Student: The target is RNA polymerase factor sigma-70 from Clostridium, possibly just one domain of it.

Target sequence: MKYEFKPEHIVDKHPQRTIDANDPLLEKINLEQLLTKAKSKNKRAIGEICRRFDGMIVNLAVSFYIEGYTIEDVIQEGRLSLIKAIYKYDMKSKYHFPAYAAAAIKKNFYSRIRGSVKKYGSCSLYSVNDMGGQLIDMIESEEDIEEEFIKRQQSTKLWRALGKLSKKERYIIIWYYIWERGLKEYAAKQNMSYRTAAVRKKRALDHLRNIMDSP

Starting minibinder: MDVYEAYMAPFDEDSWEDALDAFLEEVGGEISDPEEIEKHRESFFELLNVAGYDVDREEFEREFKERLEEAQQ

Tutor: All the structures and effects on binding discussed here are computed, not measured.

Student: The first trial is Y4G, in the binder's first helix. What happens?

Tutor: Predicted binding is reduced. Tyr4 lies against the target's Leu31, Glu32, His96 and Pro98 and hydrogen-bonds to Glu32. Glycine, with no side chain, only grazes Leu31, and it also tends to loosen helices. The starting design remains the baseline.

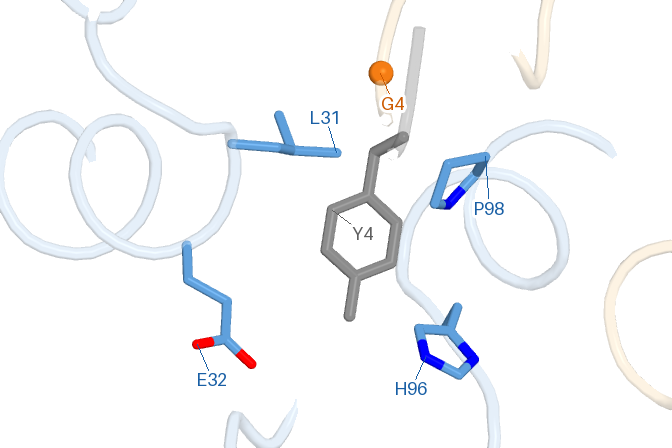
Y4G beside the target's Leu31, Glu32, His96 and Pro98, with the old side chain gray, the new one orange and target residues blue. In every panel, a dashed line is a polar contact in that particular model; the text counts only contacts that most of the models share.

Student: What about D2I, in the loop before that helix?

Tutor: It is expected to reduce affinity sharply. Asp2 touches the target's Asn30 and Leu31, hydrogen-bonds to the Leu31 backbone and forms a salt bridge with Arg52. Isoleucine's side chain can make neither polar interaction and finds no stable contact. The binder's Ser43 also loses the target's His96, so Asp2 may help position the whole binder.

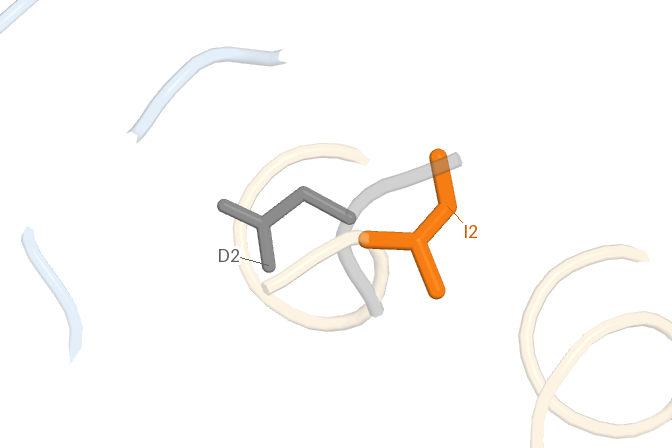
D2I, with the old binder laid onto the new pose and no target residue near enough to draw.

Student: And F11W, further along the first helix?

Tutor: Predicted binding is reduced. Phe11 rests on the target's Met56, Asn59 and Leu60. Tryptophan keeps these and adds Gly55 and Ala102, but the binder's Asp2 and Tyr4 lose packing against the target's Leu31 and Glu32, respectively. The larger ring probably nudges the helix out of place.

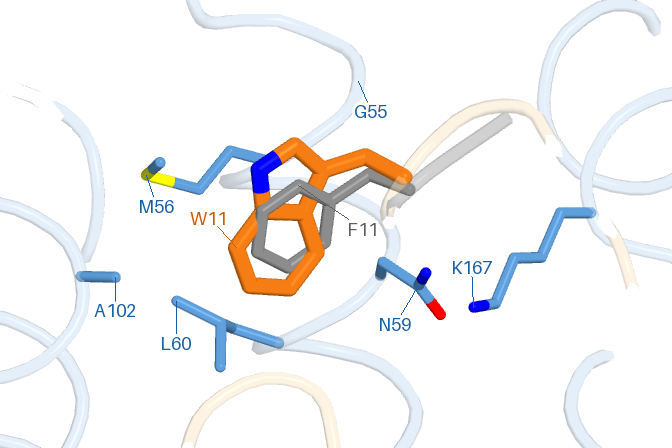
F11W with the target's Gly55, Met56, Asn59, Leu60 and Ala102.

Student: How does E46F fare, in the third helix?

Tutor: This mutation is expected to enhance affinity. Glu46 hardly reaches the target's Tyr95, whereas phenylalanine settles against Tyr95, Ala99 and Ala103. Covering that nonpolar patch with a ring apparently outweighs losing the salt bridge between the binder's Glu5 and the target's Arg52. E46F joins the baseline.

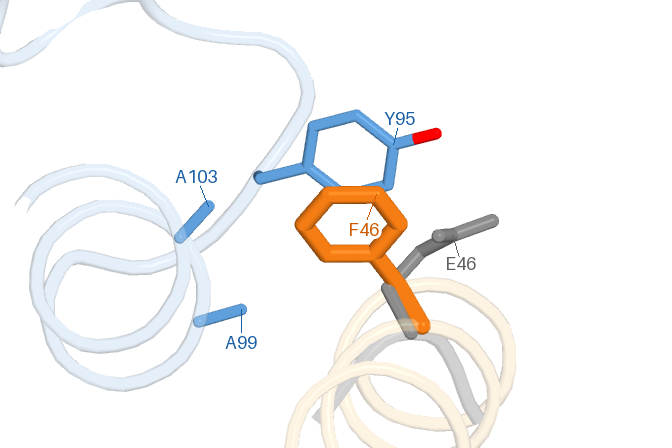
E46F with the target's Tyr95, Ala99 and Ala103.

Student: What does E42Y do, one turn earlier?

Tutor: Predicted binding is greatly reduced. Glu42 only brushes the target's Lys94 and Tyr95, while tyrosine presses against both and hydrogen-bonds to Tyr95. Elsewhere, the binder's Leu47 gains the target's Pro98, and Val50 loses packing on the target's Lys106. The helix may shift, but these contacts do not explain so large a drop.

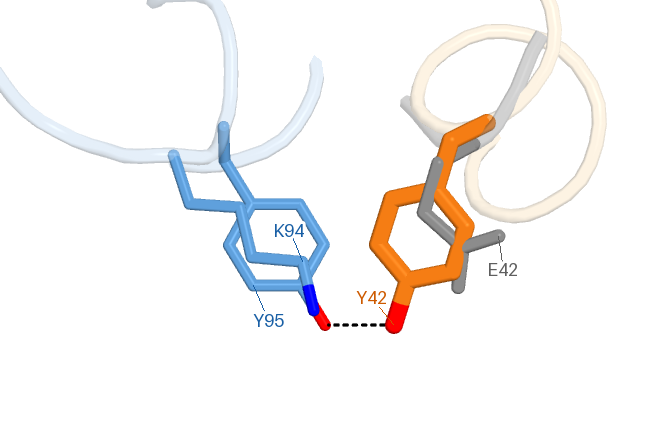
E42Y with the target's Lys94 and Tyr95.

Student: Back in the first helix, what about Y7R?

Tutor: The expected loss of affinity is large, and the variant has no reliably predicted pose. In the baseline, Tyr7 lies against the target's His96 and Pro98. A flexible, charged arginine is presumably a poor substitute for a flat ring there.

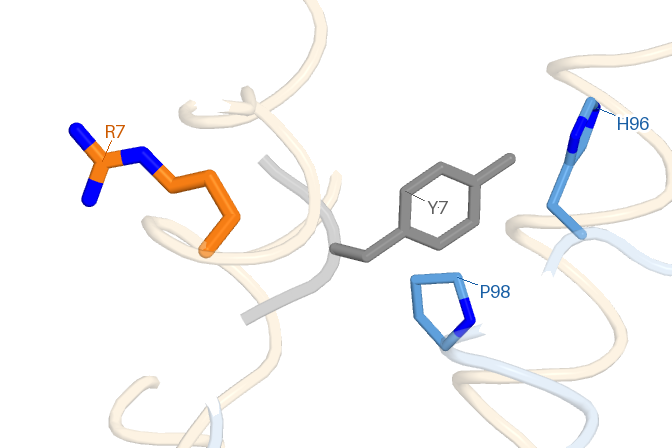
Y7R laid onto the earlier design's pose, with the target's His96 and Pro98.

Student: And L47W, in the third helix?

Tutor: Predicted binding is severely reduced, and the binder cannot be placed with confidence. Leu47 sits against the target's Ala99. Tryptophan may be too bulky for that space, though its contacts remain uncertain.

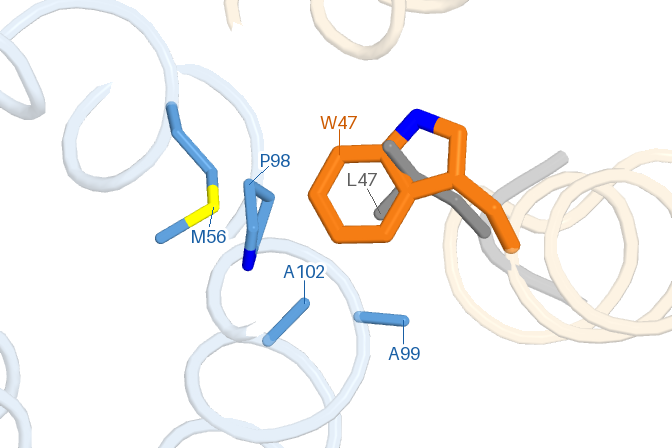
L47W with the target's Met56, Pro98, Ala99 and Ala102.

Student: What happens with E42A?

Tutor: Predicted binding is essentially unchanged. Alanine skims the target's Tyr95, much as glutamate does. The binder's Glu5 regains its salt bridge and Lys39 reaches the target's Ser93 and Lys94, while Pro10 loses a backbone hydrogen bond to the target's Lys167. Glutamate seems dispensable, suggesting that E42Y suffers from the added ring. The baseline keeps Glu42.

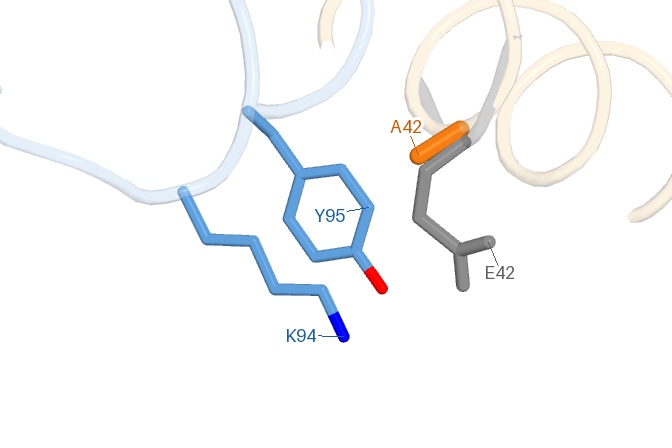
E42A with the target's Lys94 and Tyr95.

Student: How about Y4R?

Tutor: It is expected to reduce affinity. Arginine retains the target's Leu31 but loses Glu32, His96 and Pro98, including the hydrogen bonds Tyr4 now makes to Glu32 and His96. No salt bridge with Glu32 appears. Together with Y4G, this suggests the site prefers a ring with a polar tip.

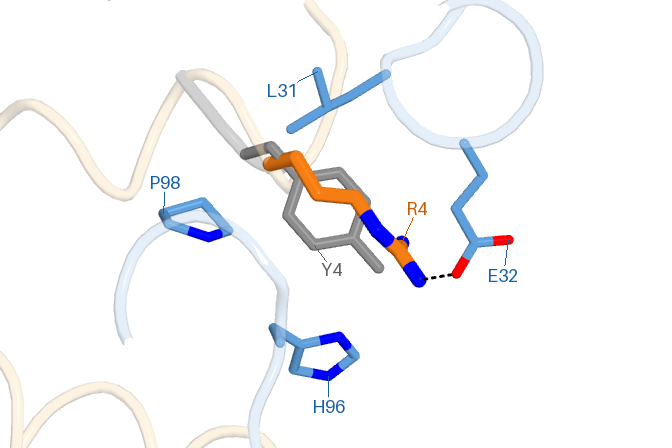
Y4R with the target's Leu31, Glu32, His96 and Pro98.

Student: What comes of D12F, at the end of the first helix?

Tutor: Predicted binding is improved. Asp12 makes only glancing contact with the target's Lys167 and Lys168. Phenylalanine nestles against Gly55, Lys168 and Tyr171, probably exploiting the exposed glycine backbone, the lysine's hydrocarbon stem and the tyrosine ring. The binder's Lys39 also engages the target's Ser93, Tyr95 and His96, although Asp14 loses its hydrogen bond to the target's Lys167 backbone. The baseline now carries E46F and D12F.

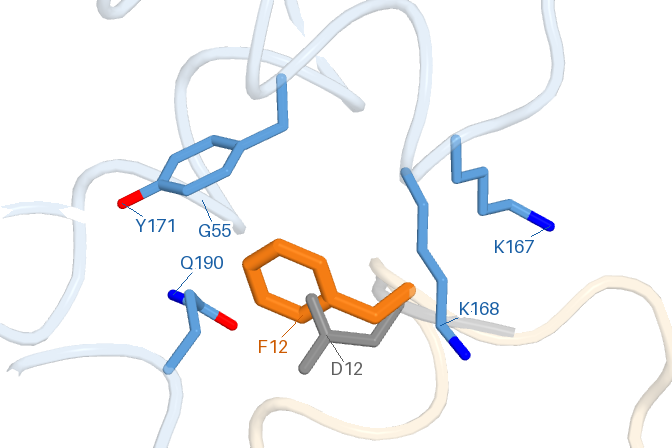
D12F with the target's Gly55, Lys167, Lys168 and Tyr171.

Student: And Y7T?

Tutor: Expected affinity is strongly reduced. Threonine loses the target's His96 and scarcely reaches Pro98. The binder's Asp2 and Phe12 also slip off the target's Asn30 and Lys168, respectively. Since arginine fares badly too, the ring itself is probably what matters.

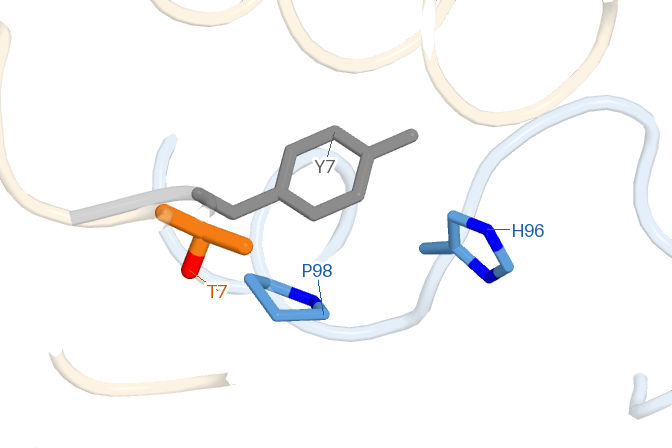
Y7T with the target's His96 and Pro98.

Student: What does I37V do, in the third helix?

Tutor: It leaves predicted binding about the same. Neither side chain holds a contact with the target, so trimming a carbon here seems to matter little. Ile37 stays.

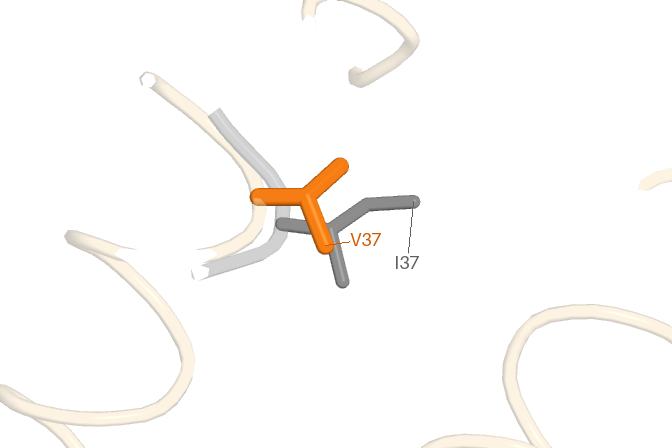
I37V, with no target residue near enough to draw.

Student: What about F11Q?

Tutor: Predicted binding is reduced. Glutamine hydrogen-bonds to the backbone of the target's Arg52, touches Gly55 and Met56, and keeps a backbone hydrogen bond to Asn59. However, it gives up packing on Asn59 and Leu60, and the binder's Phe12 loses the target's Gly55. With tryptophan also unfavorable, the site appears to suit a nonpolar group of phenylalanine's size.

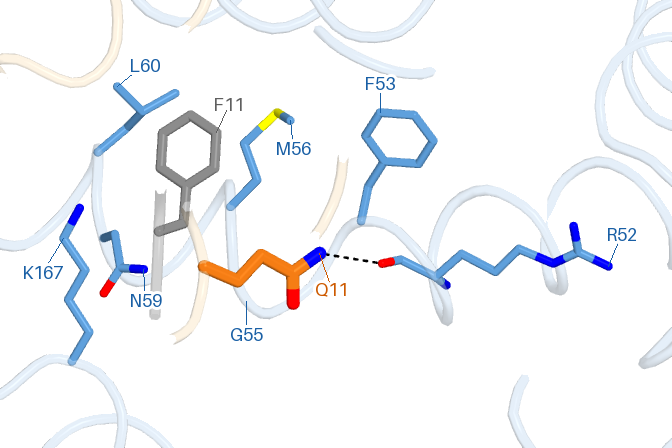
F11Q with the target's Arg52, Gly55, Met56, Asn59 and Leu60.

Student: And Y53F, in the loop after the third helix?

Tutor: No real change in affinity is expected. Removing the hydroxyl ends a hydrogen bond with the target's Lys167, leaving only a light touch, while the binder's Asp14 regains its bond to that lysine's backbone. Either this compensates or the original bond is worth little. Tyr53 is retained.

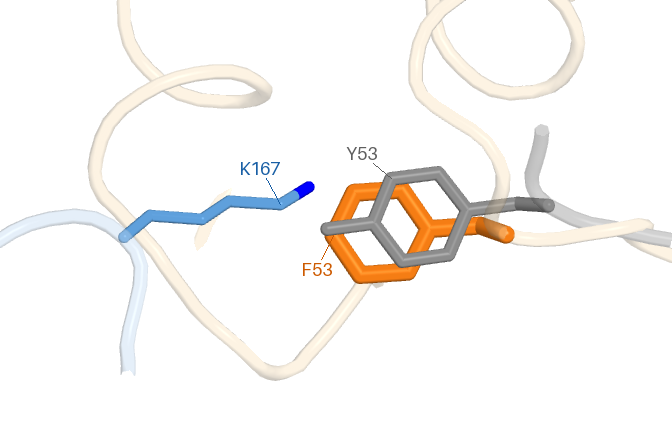
Y53F with the target's Lys167.

Student: How does A51W turn out, in the third helix?

Tutor: Predicted binding is heavily reduced. Ala51 has no lasting contact with the target. Tryptophan reaches the target's Asn59 and Leu60, but the binder's Phe11 loses Leu60, and Tyr4 loses both its packing and its hydrogen bond with the target's Glu32. The new ring probably competes with Phe11 for space and displaces the first helix.

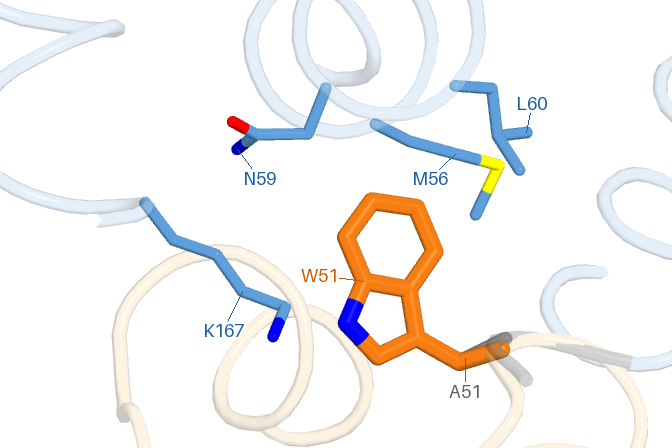
A51W with the target's Met56, Asn59 and Leu60.

Student: What about A22I, in the second helix?

Tutor: Predicted binding is practically unchanged. Neither alanine nor isoleucine engages the target, so the added nonpolar surface seems to offer the interface nothing. The baseline keeps Ala22.

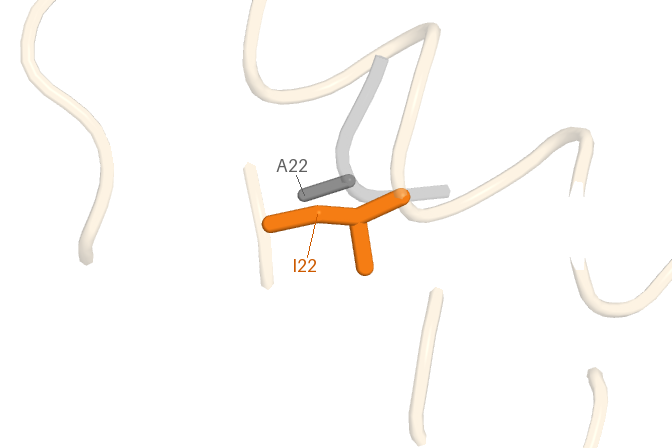
A22I, with no target residue near enough to draw.

Student: And L47V?

Tutor: Expected affinity holds roughly steady. Valine still meets the target's Ala99, although the binder's Val50 loses the target's Ala103, and Glu13 loses a backbone hydrogen bond to the target's Lys167. Set beside L47W, this suggests room for a modest aliphatic side chain but not a large ring. Leu47 remains.

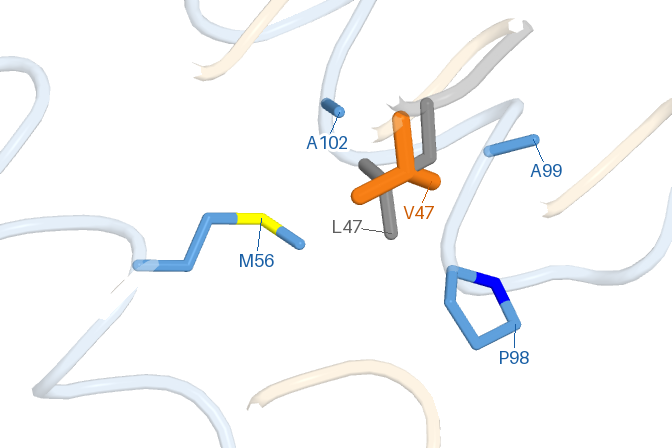
L47V with the target's Met56, Pro98, Ala99 and Ala102.

Student: What happens with K39R, in the third helix?

Tutor: Predicted binding is about the same. Both side chains hydrogen-bond to the backbone of the target's Ser93 and touch His96. Arginine trades packing on Tyr95 for a hydrogen bond to Tyr89, apparently an even exchange. Lys39 stays.

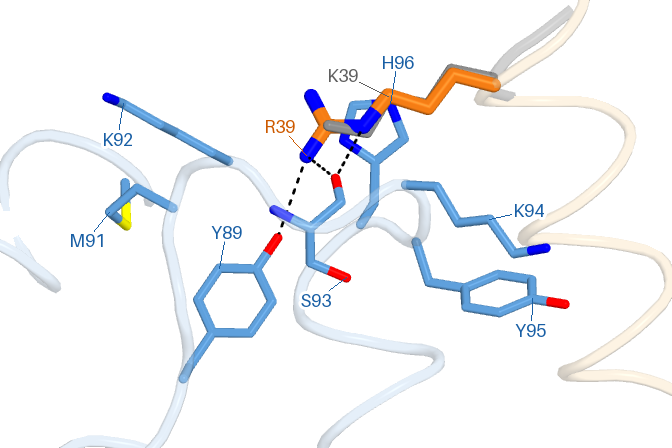
K39R with the target's Tyr89, Ser93, Tyr95 and His96.

Student: Which design is best overall?

Tutor: The baseline with E46F and D12F. Its predicted binding is greatly improved over the start, and its interface is modelled with confidence.

Final sequence: MDVYEAYMAPFFEDSWEDALDAFLEEVGGEISDPEEIEKHRESFFFLLNVAGYDVDREEFEREFKERLEEAQQ

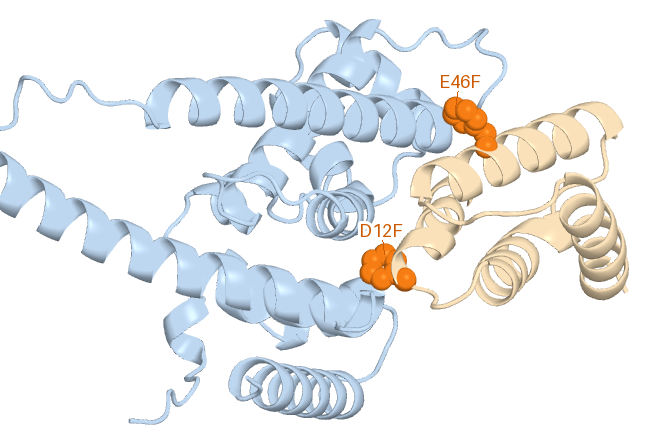
The final complex, with the target pale blue, the binder pale orange and the side chains changed by E46F and D12F as orange spheres.

Student: So what does this target want from a binder?

Tutor: The predictions favor well-fitted aromatic rings. The binder's Tyr4 and Tyr7 cover the target's His96 and Pro98, with Tyr4 also hydrogen-bonding to Glu32 and His96. Phe11 suits the target's Met56 and Leu60, Phe12 its Gly55, Lys168 and Tyr171, and Phe46 its Tyr95, Ala99 and Ala103. Both gains come from replacing a barely engaged acidic residue with phenylalanine.

They also favor aspartate at binder position 2, facing the target's Arg52, leucine or valine at 47, and lysine or arginine at 39. The binder's Met8, Glu13, His40, Ser43 and Val50 make contacts too, but their preferences are untested.

The predictions argue against removing the rings at binder positions 4, 7 and 11, and against tryptophan at 11, 47 or 51 or tyrosine at 42. Extra contact seems to help only when the existing anchors stay seated.